# Mutating a minibinder against tRNA lysidine synthetase

The target was tRNA lysidine(34) synthetase from Phascolarctobacterium, a bacterial tRNA-modifying enzyme. The site combined exposed beta strands with neighboring helices and loops.

Target sequence: MFSPSFPKAELEAFCARYGLRHYSEKVDVNSAWQNKGSTPCFTCAYFRRAATNRTALELGFNKVALAHHHDDAVETFLMNVLTSGQLRTFLPVTPLSKTGLTVLRPLLYYRESEIIANVSQLELQPLRNPCPYDGHTKRQDIKEHIRELESLSPEVYDHLAAAMRSAPNQELWPAQLNQKQLADKFHNFWRQKSN

Starting 86-residue minibinder: GRRRFRVRLRDLDDDDVVVRVRLDDDDDDDRAPSYFVLGKKKKRPQVREVGGGPVVFISDDDEDESVETAAEKIIIAALYFALSSS

Here is the predicted structure of the unmutated complex.
């Protein structure tokens, strides 16, 4: 199965209007993950990003610009907290040191509502997302949860945004030690006592 | 008029500039601006779509396009795809 593509004629018209070149490529999503065993449906975005990065390097590009916005960053931060316990989100500039490629997110500091207003003023007609899972992702679930929380406490979005900028401090629990780290700590303690 | 964003450039070093983007022409917008880094030699930006995911590739070529023009094309492309992807 190939991933869906944006409408070619609309992409070509947009690119011609603004002096951009365009290229479209289909990705075989089923073939891409069947060699890895079972994979979740959302890994389609992972494989698209990997293919995009490989293609950029093969064509001699050194940067990939992505259209993420501030709402995406906050939603991704909360999603990572809930699904993996990680304090992580998108960065505005992400060097990929292994490849020399740099990922850019030029709109990352702007809210989706600001982008909607800007897109309307430019008379751009946003393309419909061709992914069949659009609106059915964990990040979409997180977006809806944030809206529910905002109805109870209107500052929730701003507090989440503040939290994703915070560094860990002494009022957080210390990191868990693994078995080896615990064993090393135990042996060092007794060595100091018995000499 | 029809441009809803401004681009400001600040030299970072001999090879790169900082690009700052302001989506609204409101002079009292002192919020943290969007910024990113571009090389001073630019290829014409290319919209690259792989598997339904919009991306813009940027690389050097020998064409004589200013960094400001390349940055503006990148921003226009990003705005075009921002509401169509996740």
């Amino acid at each position: 199965m190939f991933s869906p593509s944006f409408p070619k004629a609309e992409l070509e018209a947009f690119c011609a209007r603004y002096g951009l070149r365009h290229y479209s490529e289909k990705v075989d999503v089923n073939s891409a993950w069947q060699n890895k065993g079972s994979t979740p449906c959302f890994t389609c975005a992972y494989f698209r990003r990997a293919a995009t990065n490989r293609t950029a390097l093969e064509l001699g590009f050194n940067k990939v610009a992505l259209a993420h916005h501030h709402d995406d960053a906050v939603e991704t931060f909360l999603m990572n907290v809930l699904t993996s316990g990680q304090l992580r989100t998108f960065l505005p500039v992400t060097p990929l040191s292994k490849t020399g490629l740099t990922v850019l997110r030029p709109l990352l500091y702007y809210r989706e509502s600001e982008i909607i207003a800007n897109v309307s003023q430019l008379e751009l007609q946003p393309l419909r997302n061709p992914c069949p899972y659009d609106g059915h992702t964990k990040r979409q679930d997180i977006k809806e949860h944030i809206r529910e929380l905002e109805s109870l406490s209107p500052e929730v979005y701003d507090h989440l945004a503040a939290a994703m900028r915070s560094a860990p401090n002494q009022e957080l629990w210390p990191a868990q030690l693994n078995q080896k780290q615990l064993a090393d700590k135990f042996h060092n303690f007794w060595r100091q006592k018995s000499n | 008029g029809r441009r809803r964003f401004r681009v400001r450039l600040r030299d970072l070093d001999d090879d790169d500039v900082v690009v700052r983007v302001r989506l609204d022409d409101d002079d009292d917008d002192d919020r943290a601006p969007s910024y990113f880094v571009l090389g001073k030699k630019k290829k014409r930006p290319q919209v690259r779509e792989v598997g339904g995911g919009p991306v813009v590739f940027i690389s050097d070529d020998d064409e004589d396009e200013s960094v400001e023009t390349a940055a503006e094309k990148i921003i226009i492309a990003a705005l075009y795809f921002a509401l169509s992807s996740s």

All structures and binding effects here were computed, not measured. Each round mutated the baseline, meaning the best design so far.

## Round 1: F36L and V56S

Binder Phe36 rested on target Leu104 and Pro106, while Val56 paired backbones with target Ala65. Versus the baseline, the variant was probably a far weaker binder, and was dropped. No reliable pose emerged. Both mutations removed hydrophobic bulk, so either could have been responsible.

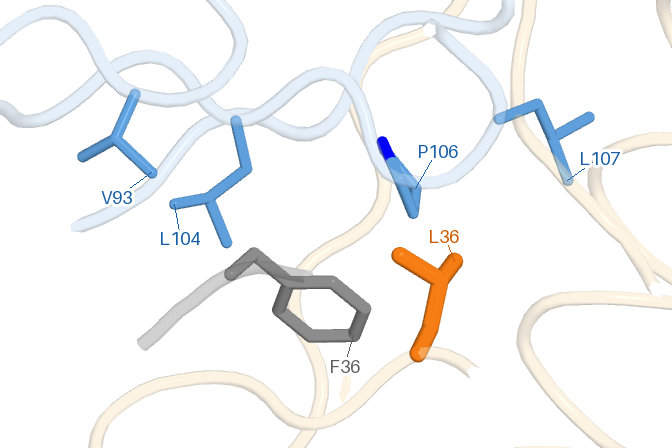
F36L overlaid on the earlier pose, with the old side chain gray, the new one orange, and target residues, including Leu104 and Pro106, blue. The close-ups each come from a single predicted structure, whose polar contacts are dashed; the text counts only contacts that most of the models share.

## Round 2: R4E and F5Y

Binder Arg4 touched target Gln121 and made a backbone hydrogen bond to target Asn118; Phe5 grazed target Asn118 and Leu122. Predicted binding worsened, so the baseline stayed. The variant's placement was uncertain, leaving the roles of the reversed charge and added hydroxyl unresolved.

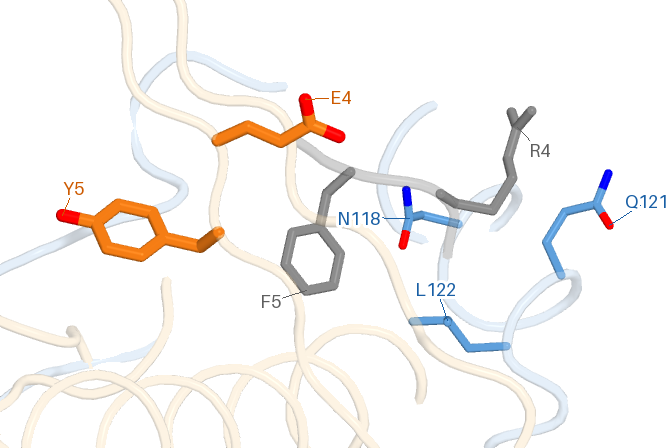
R4E and F5Y overlaid on the earlier pose, beside target Asn118, Gln121 and Leu122.

## Round 3: E49S and V50I

Binder Glu49 paired backbones with target Tyr23 and Glu25 and contacted target Ser5, Phe6 and Ser24. Val50 sat against target Ala51 and Thr52. Together, the mutations made a better predicted binder, which became the baseline.

Ser49 kept the strand pairing and hydrogen-bonded to target His22, while Ile50 also reached target Thr55. A compact polar group, fuller hydrophobic packing, or both may have helped.

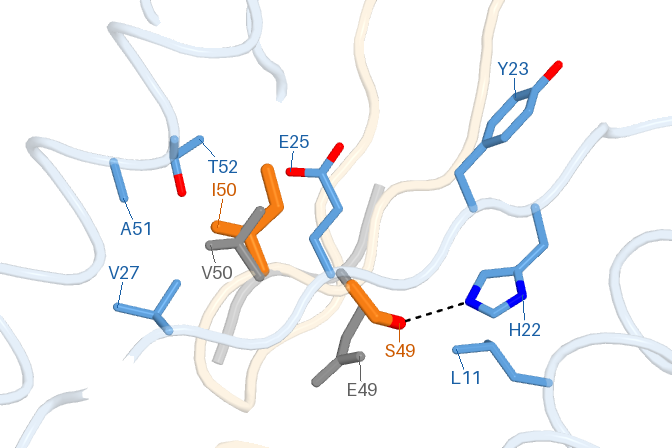
E49S and V50I near target His22, Tyr23, Glu25 and Thr52.

## Round 4: L38K

Binder Leu38 leaned on target Lys63. With this mutation, binding was expected to fall far below the baseline, so leucine stayed. No dependable pose was found. Placing a positive charge beside the target's lysine probably traded packing for repulsion.

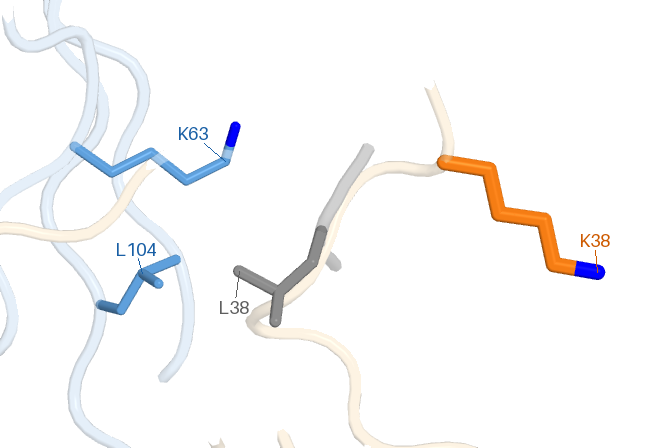
L38K overlaid on the earlier pose, near target Lys63 and Leu104.

## Round 5: S84D

Binder Ser84 touched target Leu127 and hydrogen-bonded to its backbone. The variant was predicted to bind about as well as the baseline, and was not adopted. Asp84 only brushed the target loop from Pro126 to Asn129, suggesting that serine's hydrogen bond was dispensable.

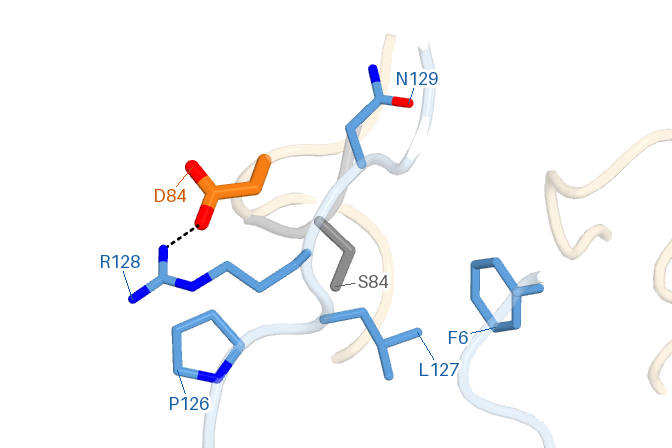
S84D beside target Pro126, Leu127, Arg128 and Asn129.

## Round 6: R2Q and V56K

Binder Arg2 skimmed target Gln121, and Val56 paired with target Ala65. With both mutations, modelled binding appeared greatly diminished, and neither was kept. The pose was unresolved, but lysine may have suited the pairing strand poorly, since beta-branched valine favors that shape.

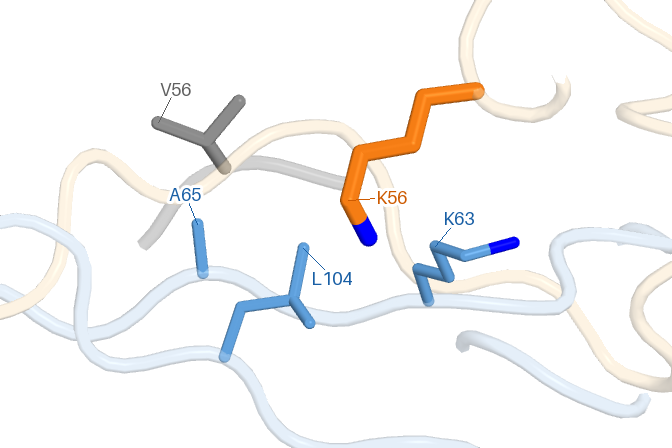
V56K overlaid on the earlier pose, near target Lys63, Ala65 and Leu104.

## Round 7: Y35Q and Q46N

Binder Tyr35 lightly touched target Val93, while Gln46 lay against target Tyr23 and Phe61. The variant was predicted to be much weaker than the baseline, and was discarded. It had no trustworthy pose; shortening either side chain might have cost packing.

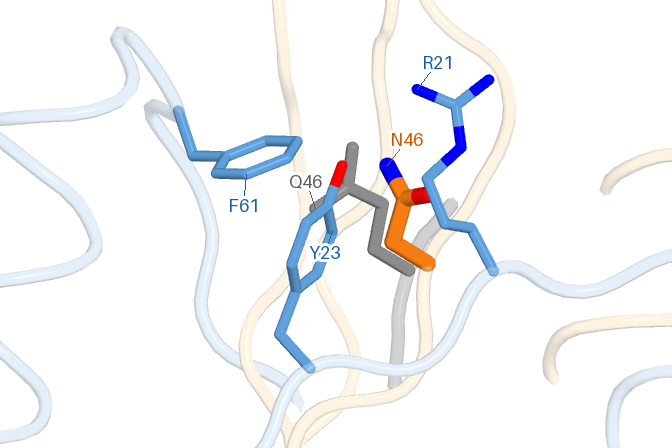
Q46N near target Arg21, Tyr23 and Phe61.

## Round 8: D29E

Asp29, in a binder loop, had no consistent target contact. Predicted binding improved, and D29E was carried forward.

Glu29 made no lasting contact either. Elsewhere, binder Arg31 and Tyr80 gained hydrogen bonds to the target backbone at Tyr109 and Gln125, respectively, and binder Tyr35 met target Pro92. The effect may have been indirect, as local contacts did not explain it.

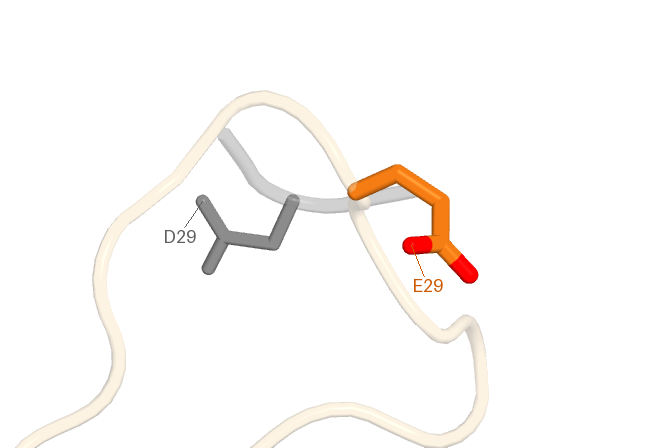
D29E with the old binder overlaid on the new pose and no target residue close enough to draw.

## Round 9: D60Y and Y80I

Binder Asp60 grazed target Asn62. Tyr80 nestled against target Phe14, Leu124 and Leu127 and bonded to the Gln125 backbone. The mutations made a far poorer predicted binder, and were rejected.

Tyr60 found no stable partner. Ile80 kept the hydrophobic neighbors but exchanged the Gln125 bond for a backbone bond with target Leu127. Losing tyrosine's ring and hydroxyl possibly hurt, though D60Y could also have contributed.

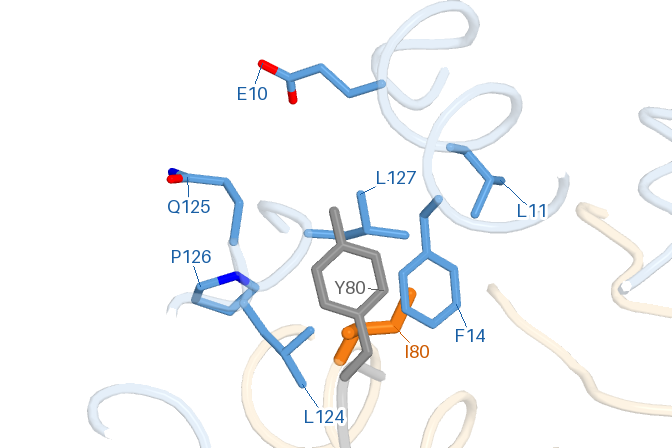
Y80I among target Phe14, Leu124, Gln125 and Leu127.

## Round 10: S34M and Q46F

Binder Ser34 hydrogen-bonded to the target backbone at Pro106 and Tyr109, and Gln46 touched target Tyr23 and Phe61. Binding was expected to decrease sharply, so the baseline stood.

Met34 lay against target Pro92, Pro106 and Tyr109 without those bonds, while Phe46 added target Arg21 and Leu59. The new packing may not have repaid the lost hydroxyl, although neither mutation was tested alone.

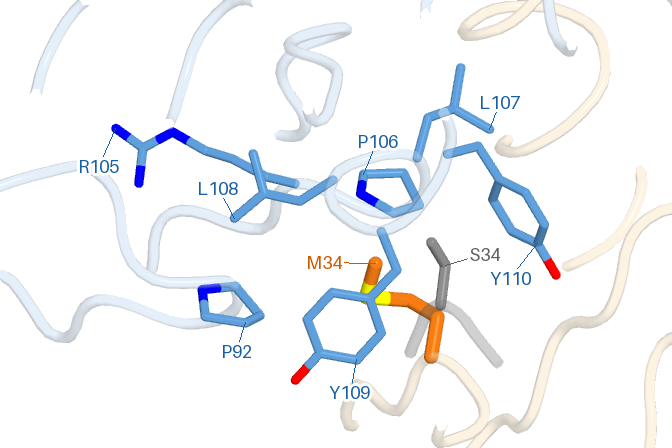
S34M beside target Pro92, Pro106 and Tyr109.

## Round 11: A78W and S84F

On the binder's helix, Ala78 touched target Leu107, and Ser84 touched target Phe6 and Leu127. The variant was predicted to bind far less tightly than the baseline, and was set aside. It could not be placed reliably; one or both rings may have crowded the interface.

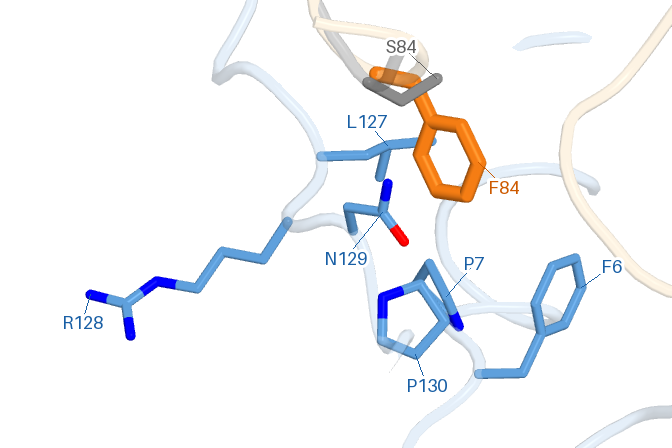
S84F near target Phe6, Leu127 and Asn129.

## Round 12: R4P and P54L

Binder Arg4 bonded through its backbone to target Asn118, and Pro54 contacted target Phe6 and Leu11. In the presence of both mutations, computed binding appeared enhanced, and both joined the baseline.

Pro4 kept the bond and settled against target Asn118 and Leu122, while Leu54 retained the same partners. Proline may have steadied the binder's loop, and leucine may have suited its strand better.

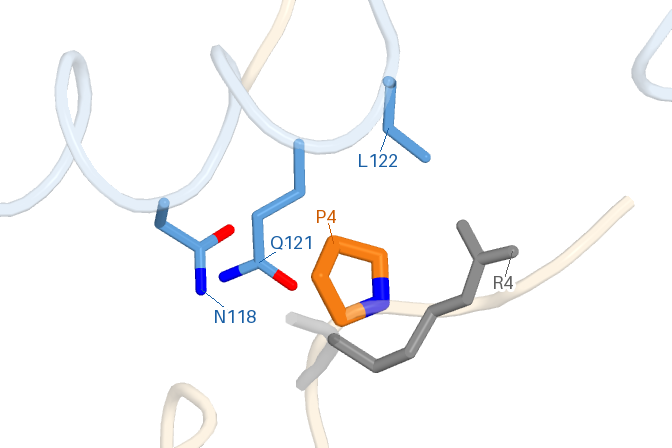
R4P beside target Asn118, Gln121 and Leu122.

## Round 13: V56Q and F57A

Binder Val56 paired with target Ala65, while Phe57 sat among target Thr52, Thr55, Ala56, Phe61 and Val64. Against the baseline, the variant was a much weaker predicted binder, and was dropped. No convincing pose remained. Removing the ring plausibly emptied a hydrophobic pocket, but V56Q could share the blame.

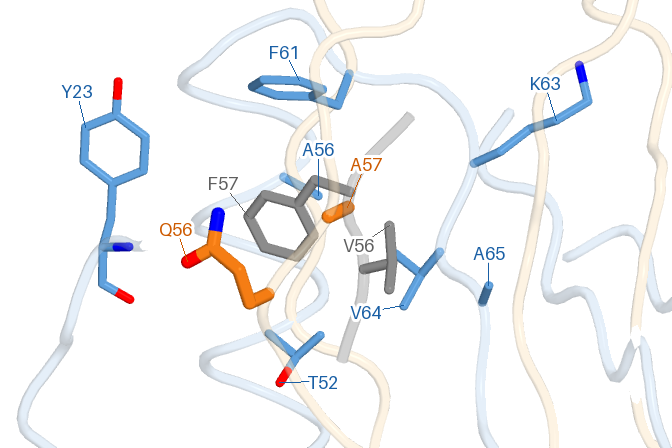
V56Q and F57A overlaid on the earlier pose, near target Thr52, Phe61, Val64 and Ala65.

## Round 14: P4N and A78G

Binder Pro4 touched target Asn118 and Leu122, and Ala78 met target Leu107. Modelled binding worsened, leaving the baseline unchanged.

Asn4 added a hydrogen bond to target Asn118, whereas Gly78 only skimmed target Ala67 and Leu107. Greater flexibility in the binder's loop or helix may have outweighed that bond.

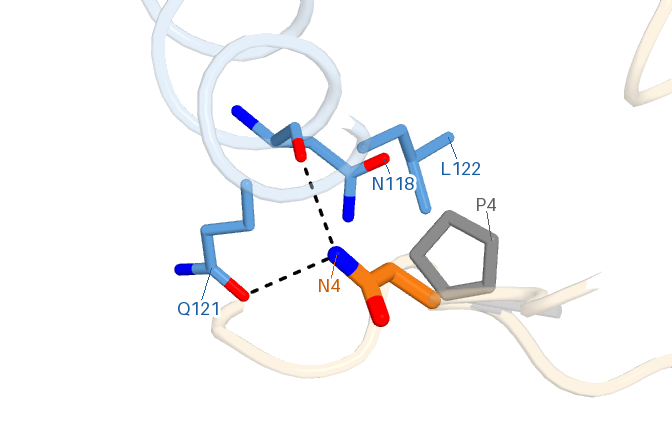
P4N beside target Asn118, Gln121 and Leu122.

## Round 15: R2L and R22L

Binder Arg2 and Arg22 brushed target Leu122 and Tyr110, respectively. The mutations made a far poorer predicted binder, so both arginines stayed.

The leucines also made only glancing contact. Elsewhere, binder Ser34 lost its bond to target Tyr109, but contacts at the mutated positions did not explain so large a drop.

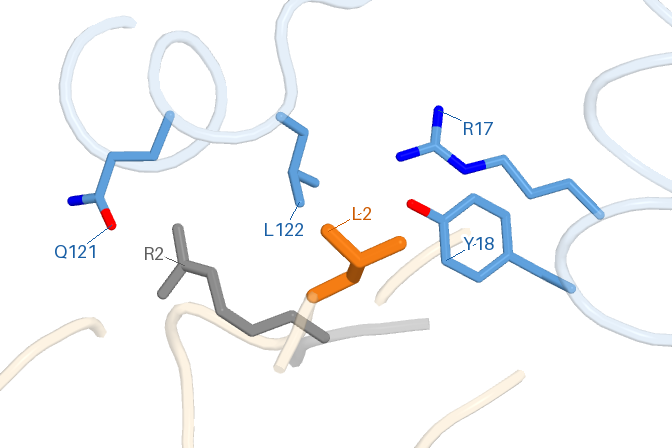
R2L near target Tyr18 and Leu122.

## Round 16: P45L and I75V

Pro45, in a binder strand, scarcely reached target Leu20, and helical Ile75 grazed target Leu107. Binding was expected to increase relative to the baseline, and both mutations were kept.

Leu45 now rested against target Leu20, Val75 remained in light contact, and binder Ser34 gained bonds to the target backbone at Pro106 and Leu108. Replacing a strand proline may have helped, though its effect was not isolated.

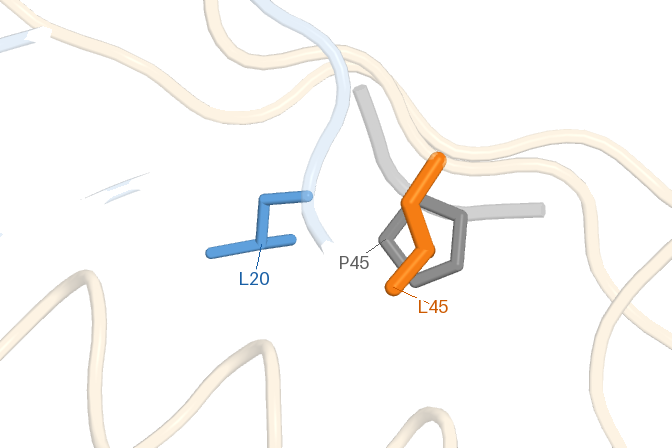
P45L beside target Leu20.

## What this target wants

The best design combined R4P, D29E, P45L, E49S, V50I, P54L and I75V. It had a confidently modelled interface and was predicted to bind far better than the start.

Final sequence: GRRPFRVRLRDLDDDDVVVRVRLDDDDDEDRAPSYFVLGKKKKRLQVRSIGGGLVVFISDDDEDESVETAAEKIVIAALYFALSSS

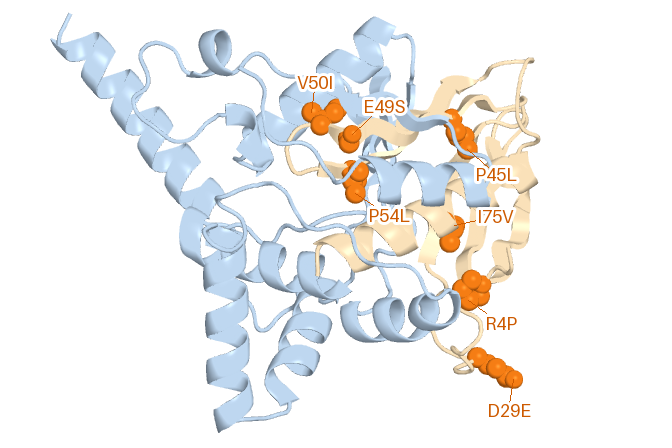
The final complex, with the target pale blue, the binder pale orange and mutated side chains as orange spheres.

The predictions favored backbone pairing along two target strands: binder Val47 and Ser49 with target Arg21, Tyr23 and Glu25, and binder Val56 and Ile58 with target Asn62, Lys63 and Ala65. Hydrophobic binder residues surrounded this pairing, notably Phe36, Leu38, Ile50 and Phe57, with Leu79, Tyr80 and Leu83 on the helix. The favored binder also had small hydroxyl side chains at 34 and 49, alanine at 78, glutamate at 29, proline at loop position 4, and leucine at strand positions 45 and 54.

The clearest thing to avoid was lysine at binder position 38. On the less certain evidence of paired mutations, the predictions also disfavored polar residues at binder position 56, loss of the rings at 57 or 80, bulk at 34 or 78, and leucine in place of Arg2 and Arg22.